# Replacements in an antibody Fv against molybdopterin converting factor

The target was molybdopterin converting factor from Halobacteria, possibly a single domain of it.

Target: MELELRFFATFREAVGQKEVRRTVADGLSVGDALSELEAEYDGLEGKLLEDGSIRPQLSVLKNGRDVAHMAGTDTILEDGDRLSVFPPVAGG

Starting Fv, numbered sequentially along the heavy (H:) and light (L:) chains, whose prefixes distinguish its residues from the target's: VH: EVQLQQSGPELVKPGASVKMSCKASGYTFTTGSINWVKQSHGKSLEWIGRIFPSEDKAFYNQKFKGKATLTVDKSSRTAHMELRSLTSADSALYFCVRNGYDGGGTLAYWGQGTTVTVSS VL: DILLTQSPAILSVSPGERVSFSCRASQSVSKMLHWYQQRTNGSPRLVIKYASTLASGIPSRFSGSGSGTDFTLSINSVESEDIADYYCQQSRSSPPTFGGGTKLEIK

The predicted pose of the binder on its target:
Amino acid sequence: MELELRFFATFREAVGQKEVRRTVADGLSVGDALSELEAEYDGLEGKLLEDGSIRPQLSVLKNGRDVAHMAGTDTILEDGDRLSVFPPVAGG
Amino acid sequence: EVQLQQSGPELVKPGASVKMSCKASGYTFTTGSINWVKQSHGKSLEWIGRIFPSEDKAFYNQKFKGKATLTVDKSSRTAHMELRSLTSADSALYFCVRNGYDGGGTLAYWGQGTTVTVSS
Amino acid sequence: DILLTQSPAILSVSPGERVSFSCRASQSVSKMLHWYQQRTNGSPRLVIKYASTLASGIPSRFSGSGSGTDFTLSINSVESEDIADYYCQQSRSSPPTFGGGTKLEIK
Repeated sequence: MELELRFFATFREAVGQKEVRRTVADGLSVGDALSELEAEYDGLEGKLLEDGSIRPQLSVLKNGRDVAHMAGTDTILEDGDRLSVFPPVAGG
Repeated sequence: EVQLQQSGPELVKPGASVKMSCKASGYTFTTGSINWVKQSHGKSLEWIGRIFPSEDKAFYNQKFKGKATLTVDKSSRTAHMELRSLTSADSALYFCVRNGYDGGGTLAYWGQGTTVTVSS
Repeated sequence: DILLTQSPAILSVSPGERVSFSCRASQSVSKMLHWYQQRTNGSPRLVIKYASTLASGIPSRFSGSGSGTDFTLSINSVESEDIADYYCQQSRSSPPTFGGGTKLEIK
């Protein structure tokens, strides 16, 4: 399936792009996608997940909706989904 | 600790169906996915599919659509796989596997396997 | 489907030797390549995840490398408990697929 990934602020810098179109296996969750991103981009290693959960204060949106208000990391992804990853809001 | 306990060996006739179970313990059952893997007598491994208990949603290897059906029973923390229209090619060892906490692409926690033998 | 080709089919080495297992993918799997150990009559056991990360509880003599299509699992000093079949598995594309395995024997 195809995902559209969007990275903001320091995450955009770590990836080197704001938007990335990524082909992934079917039947992946948000947590799975974040784990793959940490494995693929050195600058993201350890930055997205902590003990299988989305790290505190960062935001992950599926099609504009915060996954914290869905099933969190267990939220299932579908073909054409947009996943946006925002670092912690703290100034700076 | 994550444990997956599979049902015992099955001896079945061609054309029949079999339903095996995979009882989970040591974690919150509605997290992650339960995967099923076939190991044939030549030791080759094939992914059959996975099911997400949180949404009761299954994904299949196209090769096994129509052969395998994956279900879960949240109240008993048990996953099931049914194989239908059995032939000798279905004789194999079948594992249930929970994904790793660091990604659904890893197959981290394996049951002991259920042997299915299809004989005439 | 992505084909994973493991070579050789059998590795026969003496205790204490370094051994390397090869896995080649028919198309790029990035770093989404994982290695499993299966001892006789046992279930597979995750050894290396994401090409190079050691799985929990696995001895440091195991290591992995590679990206894209060519991957290597290494044991820097083989012990008798390492006698097993070794499989690579990709998770980049659906369906996930496994290599045919490499059997490690001790002379």

All structures and binding outcomes here were predicted by computer, and none was measured.

## Step 1: H:F52Q and H:E55D

In CDR-H2, H:Phe52 rested against Gly27 and Ile76 in the target's loops, and H:Glu55 also lay against Ile76. In the model, the replacements made the binder far less sticky, so both were dropped. No reliable pose emerged. Losing the aromatic ring or shortening its neighbour could each have undermined the packing around Ile76.

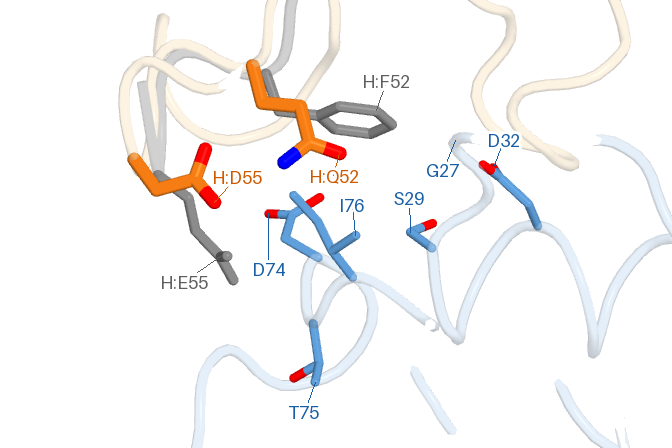
H:F52Q and H:E55D laid onto the earlier pose near Gly27 and Ile76, with old side chains gray, new ones orange and target residues blue. Each close-up shows one of several predicted models, with close polar atoms joined by dashes; the discussion ignores those that don't recur across predictions.

## Step 2: H:S54L and H:E55Y

H:Ser54 only grazed Asp74, while H:Glu55 lay against Ile76. In silico, the variant's affinity was on par with the running best, which was retained. H:Leu54 brushed Ala71 and Asp74. H:Tyr55 packed against Asp74 and Ile76 and hydrogen-bonded to the Asp74 backbone, suggesting that another long side chain could stand in for glutamate.

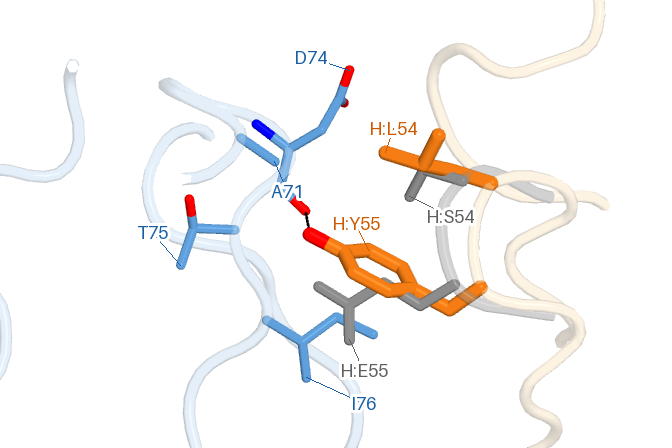
H:E55Y and H:S54L beside Ala71, Asp74 and Ile76.

## Step 3: L:M32L

L:Met32, in CDR-L1, leaned on Glu36 in a target helix. With this replacement, the running best was predicted to be outperformed, and the variant took its place. L:Leu32 touched the same residue, so the contacts did not explain the gain. Perhaps the less flexible leucine lost less freedom on binding.

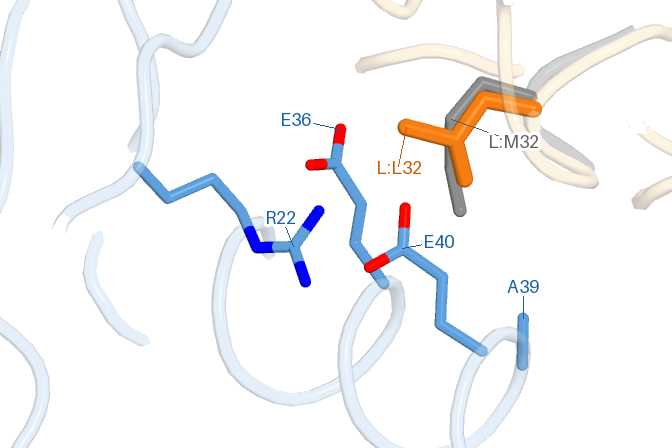
L:M32L with Glu36, Ala39 and Glu40.

## Step 4: H:E55N

This replacement shortened and neutralized H:Glu55, which had packed against Ile76. The expected effect on affinity was strongly detrimental, and glutamate stayed. The model found no dependable pose. Since uncharged tyrosine had been tolerated in step 2, lost reach seemed a likelier cause than lost charge.

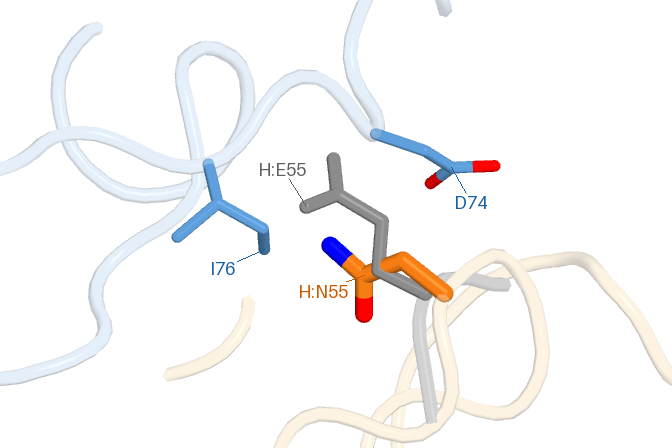
H:E55N near Asp74 and Ile76.

## Step 5: H:G104N

H:Gly104, in CDR-H3, hydrogen-bonded through its backbone to Asp32 in the helix. Asparagine rendered the binder much less sticky in the prediction and was discarded. Yet it kept that bond, packed against Asp32 and added hydrogen bonds to Ser29 and Asp32. The loop may have needed glycine's backbone freedom, a cost that contacts would not reveal.

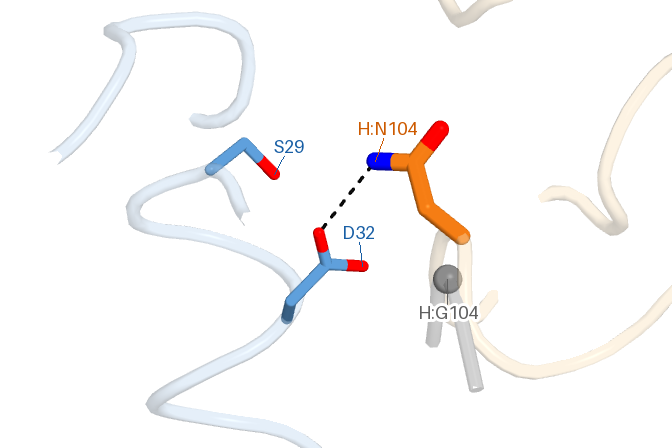
H:G104N beside Ser29 and Asp32.

## Step 6: H:K57S

H:Lys57, in CDR-H2, lay along Ile76 and formed a salt bridge with Glu78. Computed affinity declined sharply relative to the running best, so lysine remained. H:Ser57 made no lasting contact with the target. It probably failed on both fronts, lacking the hydrocarbon stem to cover Ile76 and the positive tip to pair with Glu78.

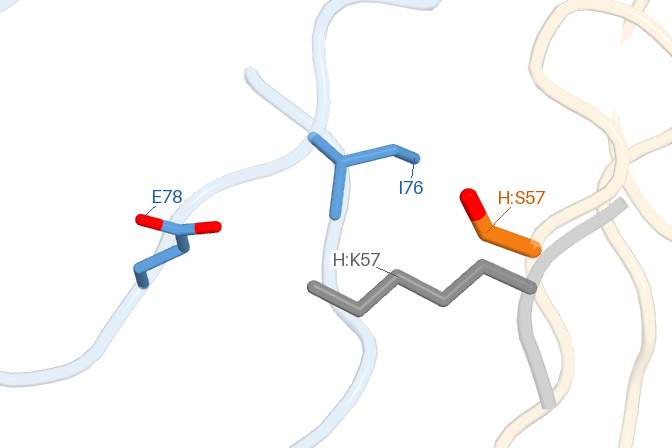
H:K57S with Ile76 and Glu78.

## Step 7: H:E55I

Here isoleucine replaced H:Glu55, the residue resting on Ile76. The running best was predicted to remain the better binder by far, and the variant had no convincing pose. Hydrophobicity alone evidently did not suffice. Like aspartate and asparagine, isoleucine may have been too short, and its branching near the backbone could have strained the loop.

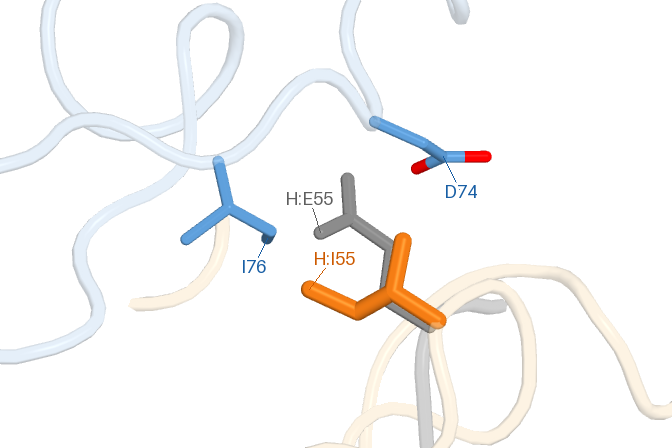
H:E55I near Asp74 and Ile76.

## Step 8: L:L32Y

L:Leu32, adopted in step 3, packed against Glu36. The modelled effect of tyrosine on affinity was severely detrimental, and leucine was kept. With no trustworthy pose, the reason could only be inferred: a site that accepted methionine and leucine may have had no room for a broad, rigid ring.

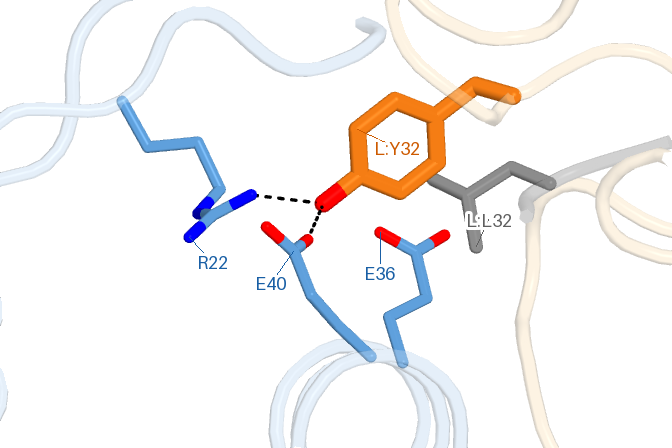
L:L32Y near Arg22, Glu36 and Glu40.

## Step 9: L:P96W

L:Pro96, in CDR-L3, had no consistent contact with the target. In the model, tryptophan made the binder far stickier, and this variant became the running best. L:Trp96 itself only brushed Ala25 and Leu28, but H:Arg50 gained a salt bridge with Asp32, and H:Phe52 now packed against Ser29. The large ring probably acted indirectly, settling nearby heavy-chain residues against the target.

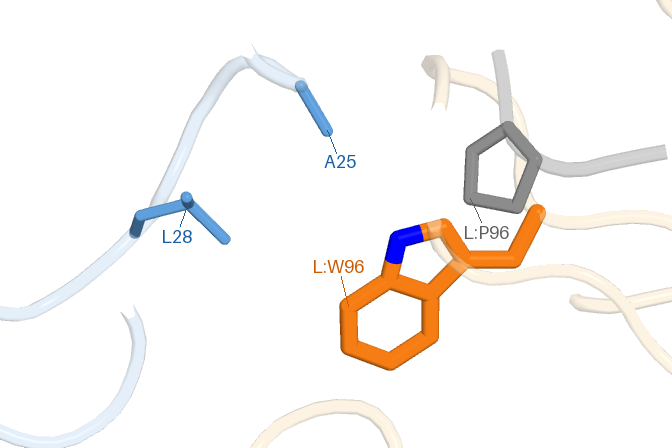
L:P96W beside Ala25 and Leu28.

## Step 10: H:D102Y

H:Asp102, in CDR-H3, bonded through its backbone to Ser35. In silico, affinity declined relative to the running best, and the replacement was set aside. H:Tyr102 kept that hydrogen bond, packed against Leu49, Glu50 and Asp51, and bonded to the backbone and side chain of Asp51. L:Tyr50 also gained packing against Ser35. These additions did not explain the decline, though stripping water from acidic groups may have been costly.

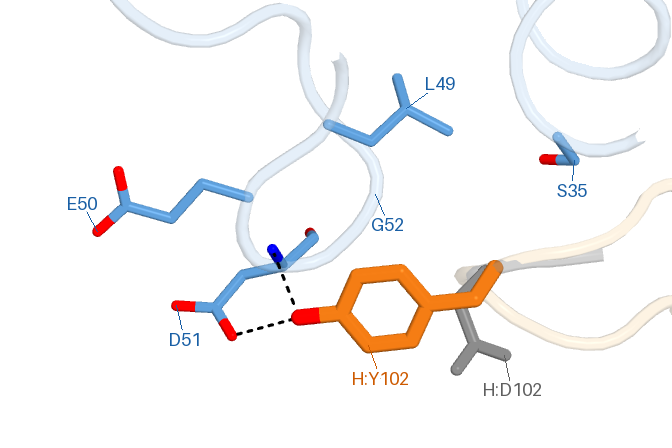
H:D102Y with Ser35, Leu49, Glu50 and Asp51.

## Step 11: H:F52Y

H:Phe52 now covered Gly27, Ser29 and Ile76, and this replacement added a hydroxyl to its ring. The running best was expected to bind far better, so it stood. H:Tyr52 hydrogen-bonded to Asp32 and the backbones of Gly27 and Ser29, and packed against Ser29 and Ile76 but no longer Gly27. The new bonds may not have repaid the cost of burying a polar group.

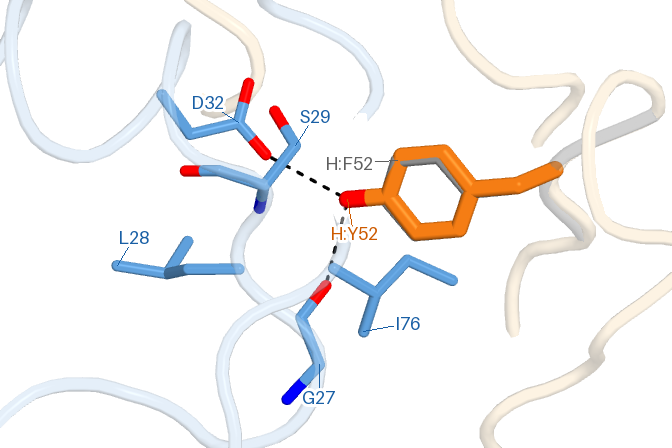
H:F52Y among Gly27, Ser29, Asp32 and Ile76.

## Step 12: H:G32Y

H:Gly32, in CDR-H1, made a backbone hydrogen bond to Asp74. The predicted effect on affinity was heavily detrimental, and glycine stayed. H:Tyr32 lost that bond and merely skimmed Asp51 and Asp74, although H:Ser54 picked up a hydrogen bond to Asp74. The bulky side chain likely prevented the backbone's close approach.

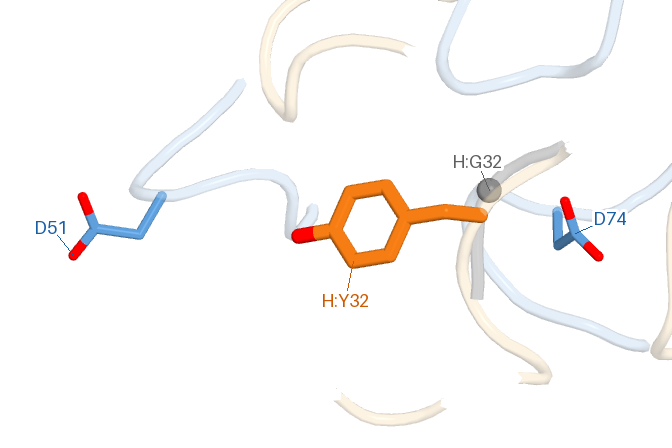
H:G32Y near Asp51 and Asp74.

## Step 13: H:G105P and L:S93E

H:Gly105, in CDR-H3, had no stable target contact, and L:Ser93, in CDR-L3, just reached Ala25. The pair left the modelled binder about as sticky as before and was not adopted. H:Pro105 packed against Asp32, while L:Glu93 still only grazed Ala25. Backbone hydrogen bonds formed from H:Tyr101 to Gly52 and from H:Gly103 to Asp32, and L:Tyr50 bonded to Ser35, as H:Asp102 released it. Gains and losses may have cancelled.

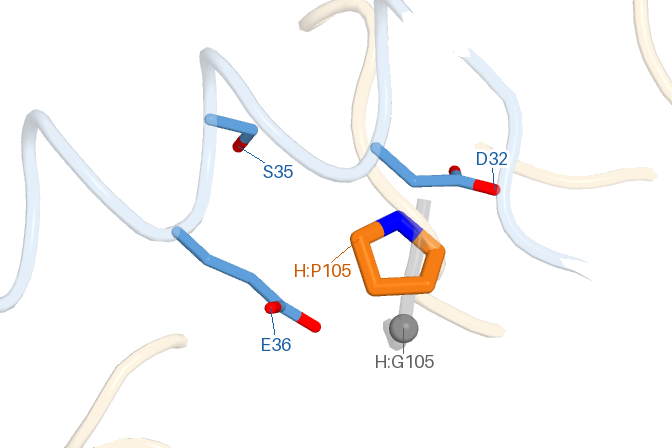
H:G105P beside Asp32, Ser35 and Glu36.

## Step 14: H:S54L and H:G105P

H:Ser54 lightly touched Asp74, and H:Gly105 still lacked a steady partner. In silico, affinity improved over the running best, and both replacements were carried forward. H:Leu54 brushed Ala71 and Asp74, and H:Pro105 packed against Asp32. H:Tyr101 again gained its backbone bond to Gly52 and H:Asp102 lost its bond to Ser35, while L:Ser30 and L:Leu32 now packed against Glu40. Proline may have stiffened CDR-H3 usefully, but neither replacement was tested alone, so neither could take the credit.

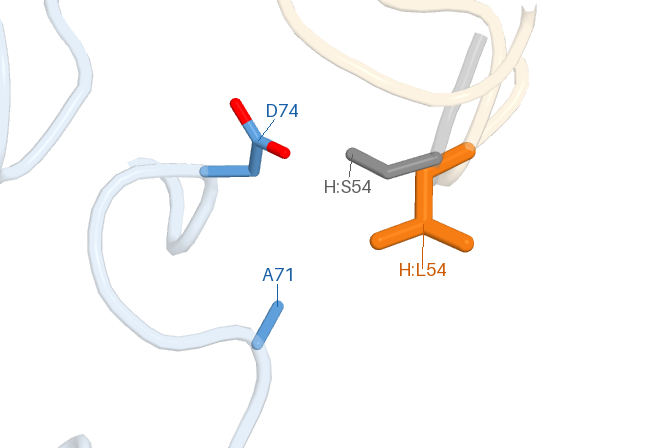
H:S54L near Ala71 and Asp74.

## Step 15: H:R50S and H:P105Y

H:Arg50, in CDR-H2, bonded to the Gly27 backbone and formed a salt bridge with Asp32, against which H:Pro105 also packed. The running best was predicted to remain much the better binder, and both replacements were rejected. No credible pose was found. Losing the positive charge or crowding Asp32 with tyrosine could each have been responsible.

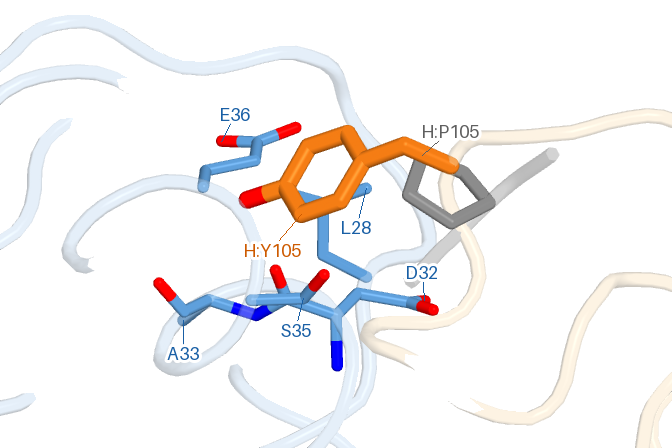
H:P105Y laid onto the earlier pose near Leu28, Asp32 and Glu36.

## Step 16: H:F52Y

This replacement returned in the updated running best, where H:Phe52 still covered Gly27, Ser29 and Ile76. The computed effect on affinity was detrimental, though less so than in step 11, and phenylalanine stayed. H:Tyr52 formed the same hydrogen bonds as before and this time kept all the packing. That pointed to the hydroxyl itself, which perhaps competed with H:Arg50 for Gly27 and Asp32.

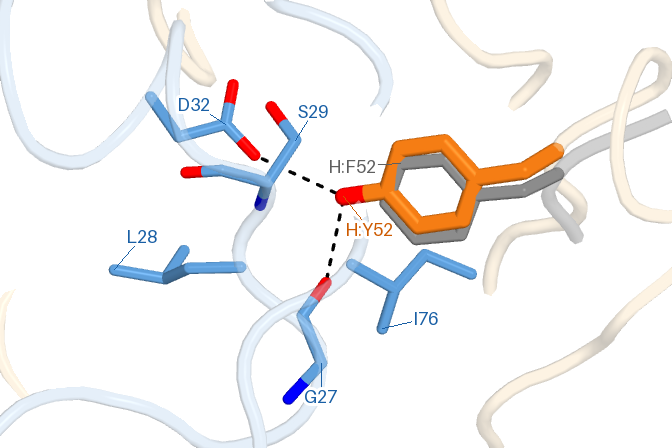
H:F52Y with Gly27, Ser29, Asp32 and Ile76.

## Step 17: H:G32H and L:S94N

H:Gly32 bonded through its backbone to Asp74, and L:Ser94, in CDR-L3, bonded to the Asp26 backbone. In the model, the pair made the binder far less sticky and was discarded. Both bonds vanished, leaving H:His32 grazing Asp74 and L:Asn94 grazing Ala25 and Asp26. The H:Lys57 salt bridge and the light-chain packing against Glu40 also disappeared. H:Phe52 and H:Leu54 gained packing against Asp74 and Ala71, respectively, but H:Glu55 came near the like-charged Asp74. Either replacement may have shifted the binder.

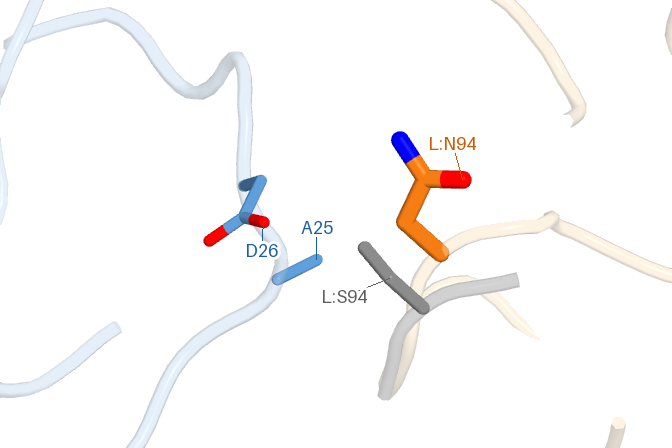
L:S94N beside Ala25 and Asp26.

## The final design and what the target wants

The best design was that of step 14, combining L:M32L, L:P96W, H:S54L and H:G105P. It had a confidently modelled interface and was predicted to bind far better than the starting Fv.

Final design: VH: EVQLQQSGPELVKPGASVKMSCKASGYTFTTGSINWVKQSHGKSLEWIGRIFPLEDKAFYNQKFKGKATLTVDKSSRTAHMELRSLTSADSALYFCVRNGYDGGPTLAYWGQGTTVTVSS VL: DILLTQSPAILSVSPGERVSFSCRASQSVSKLLHWYQQRTNGSPRLVIKYASTLASGIPSRFSGSGSGTDFTLSINSVESEDIADYYCQQSRSSPWTFGGGTKLEIK

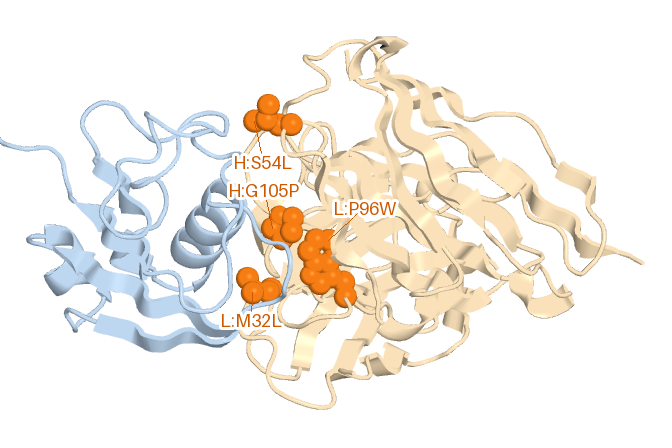
The whole final complex, with the target pale blue, the binder pale orange and side chains differing from the start as orange spheres.

The predictions favored covering the Gly27 and Ile76 patch with the plain aromatic rings of H:Phe52 and H:Phe59, beside a long side chain at H:55. They also favored long, positive side chains facing the target's acids: H:Arg50 at Asp32 and H:Lys57 at Glu78. Glycine was preferred at H:32, next to Asp74, and at H:104.

On the light chain, the predictions favored a medium aliphatic residue at L:32, against Glu36 and Glu40, and tryptophan at L:96 as likely indirect support. L:Ser30 and L:Tyr50 also held the helix, while L:Arg92 and L:Ser94 bonded to the target backbone at Thr23, Ala25 and Asp26, though none of these was varied alone. H:Leu54 and H:Pro105 were supported as a pair.

The predictions disfavored shorter residues at H:55 or H:57, bulk at H:32, and tyrosine at H:52, H:102 or L:32. Extra hydrogen bonds were a poor guide, since several variants gained them and were still predicted to bind more weakly.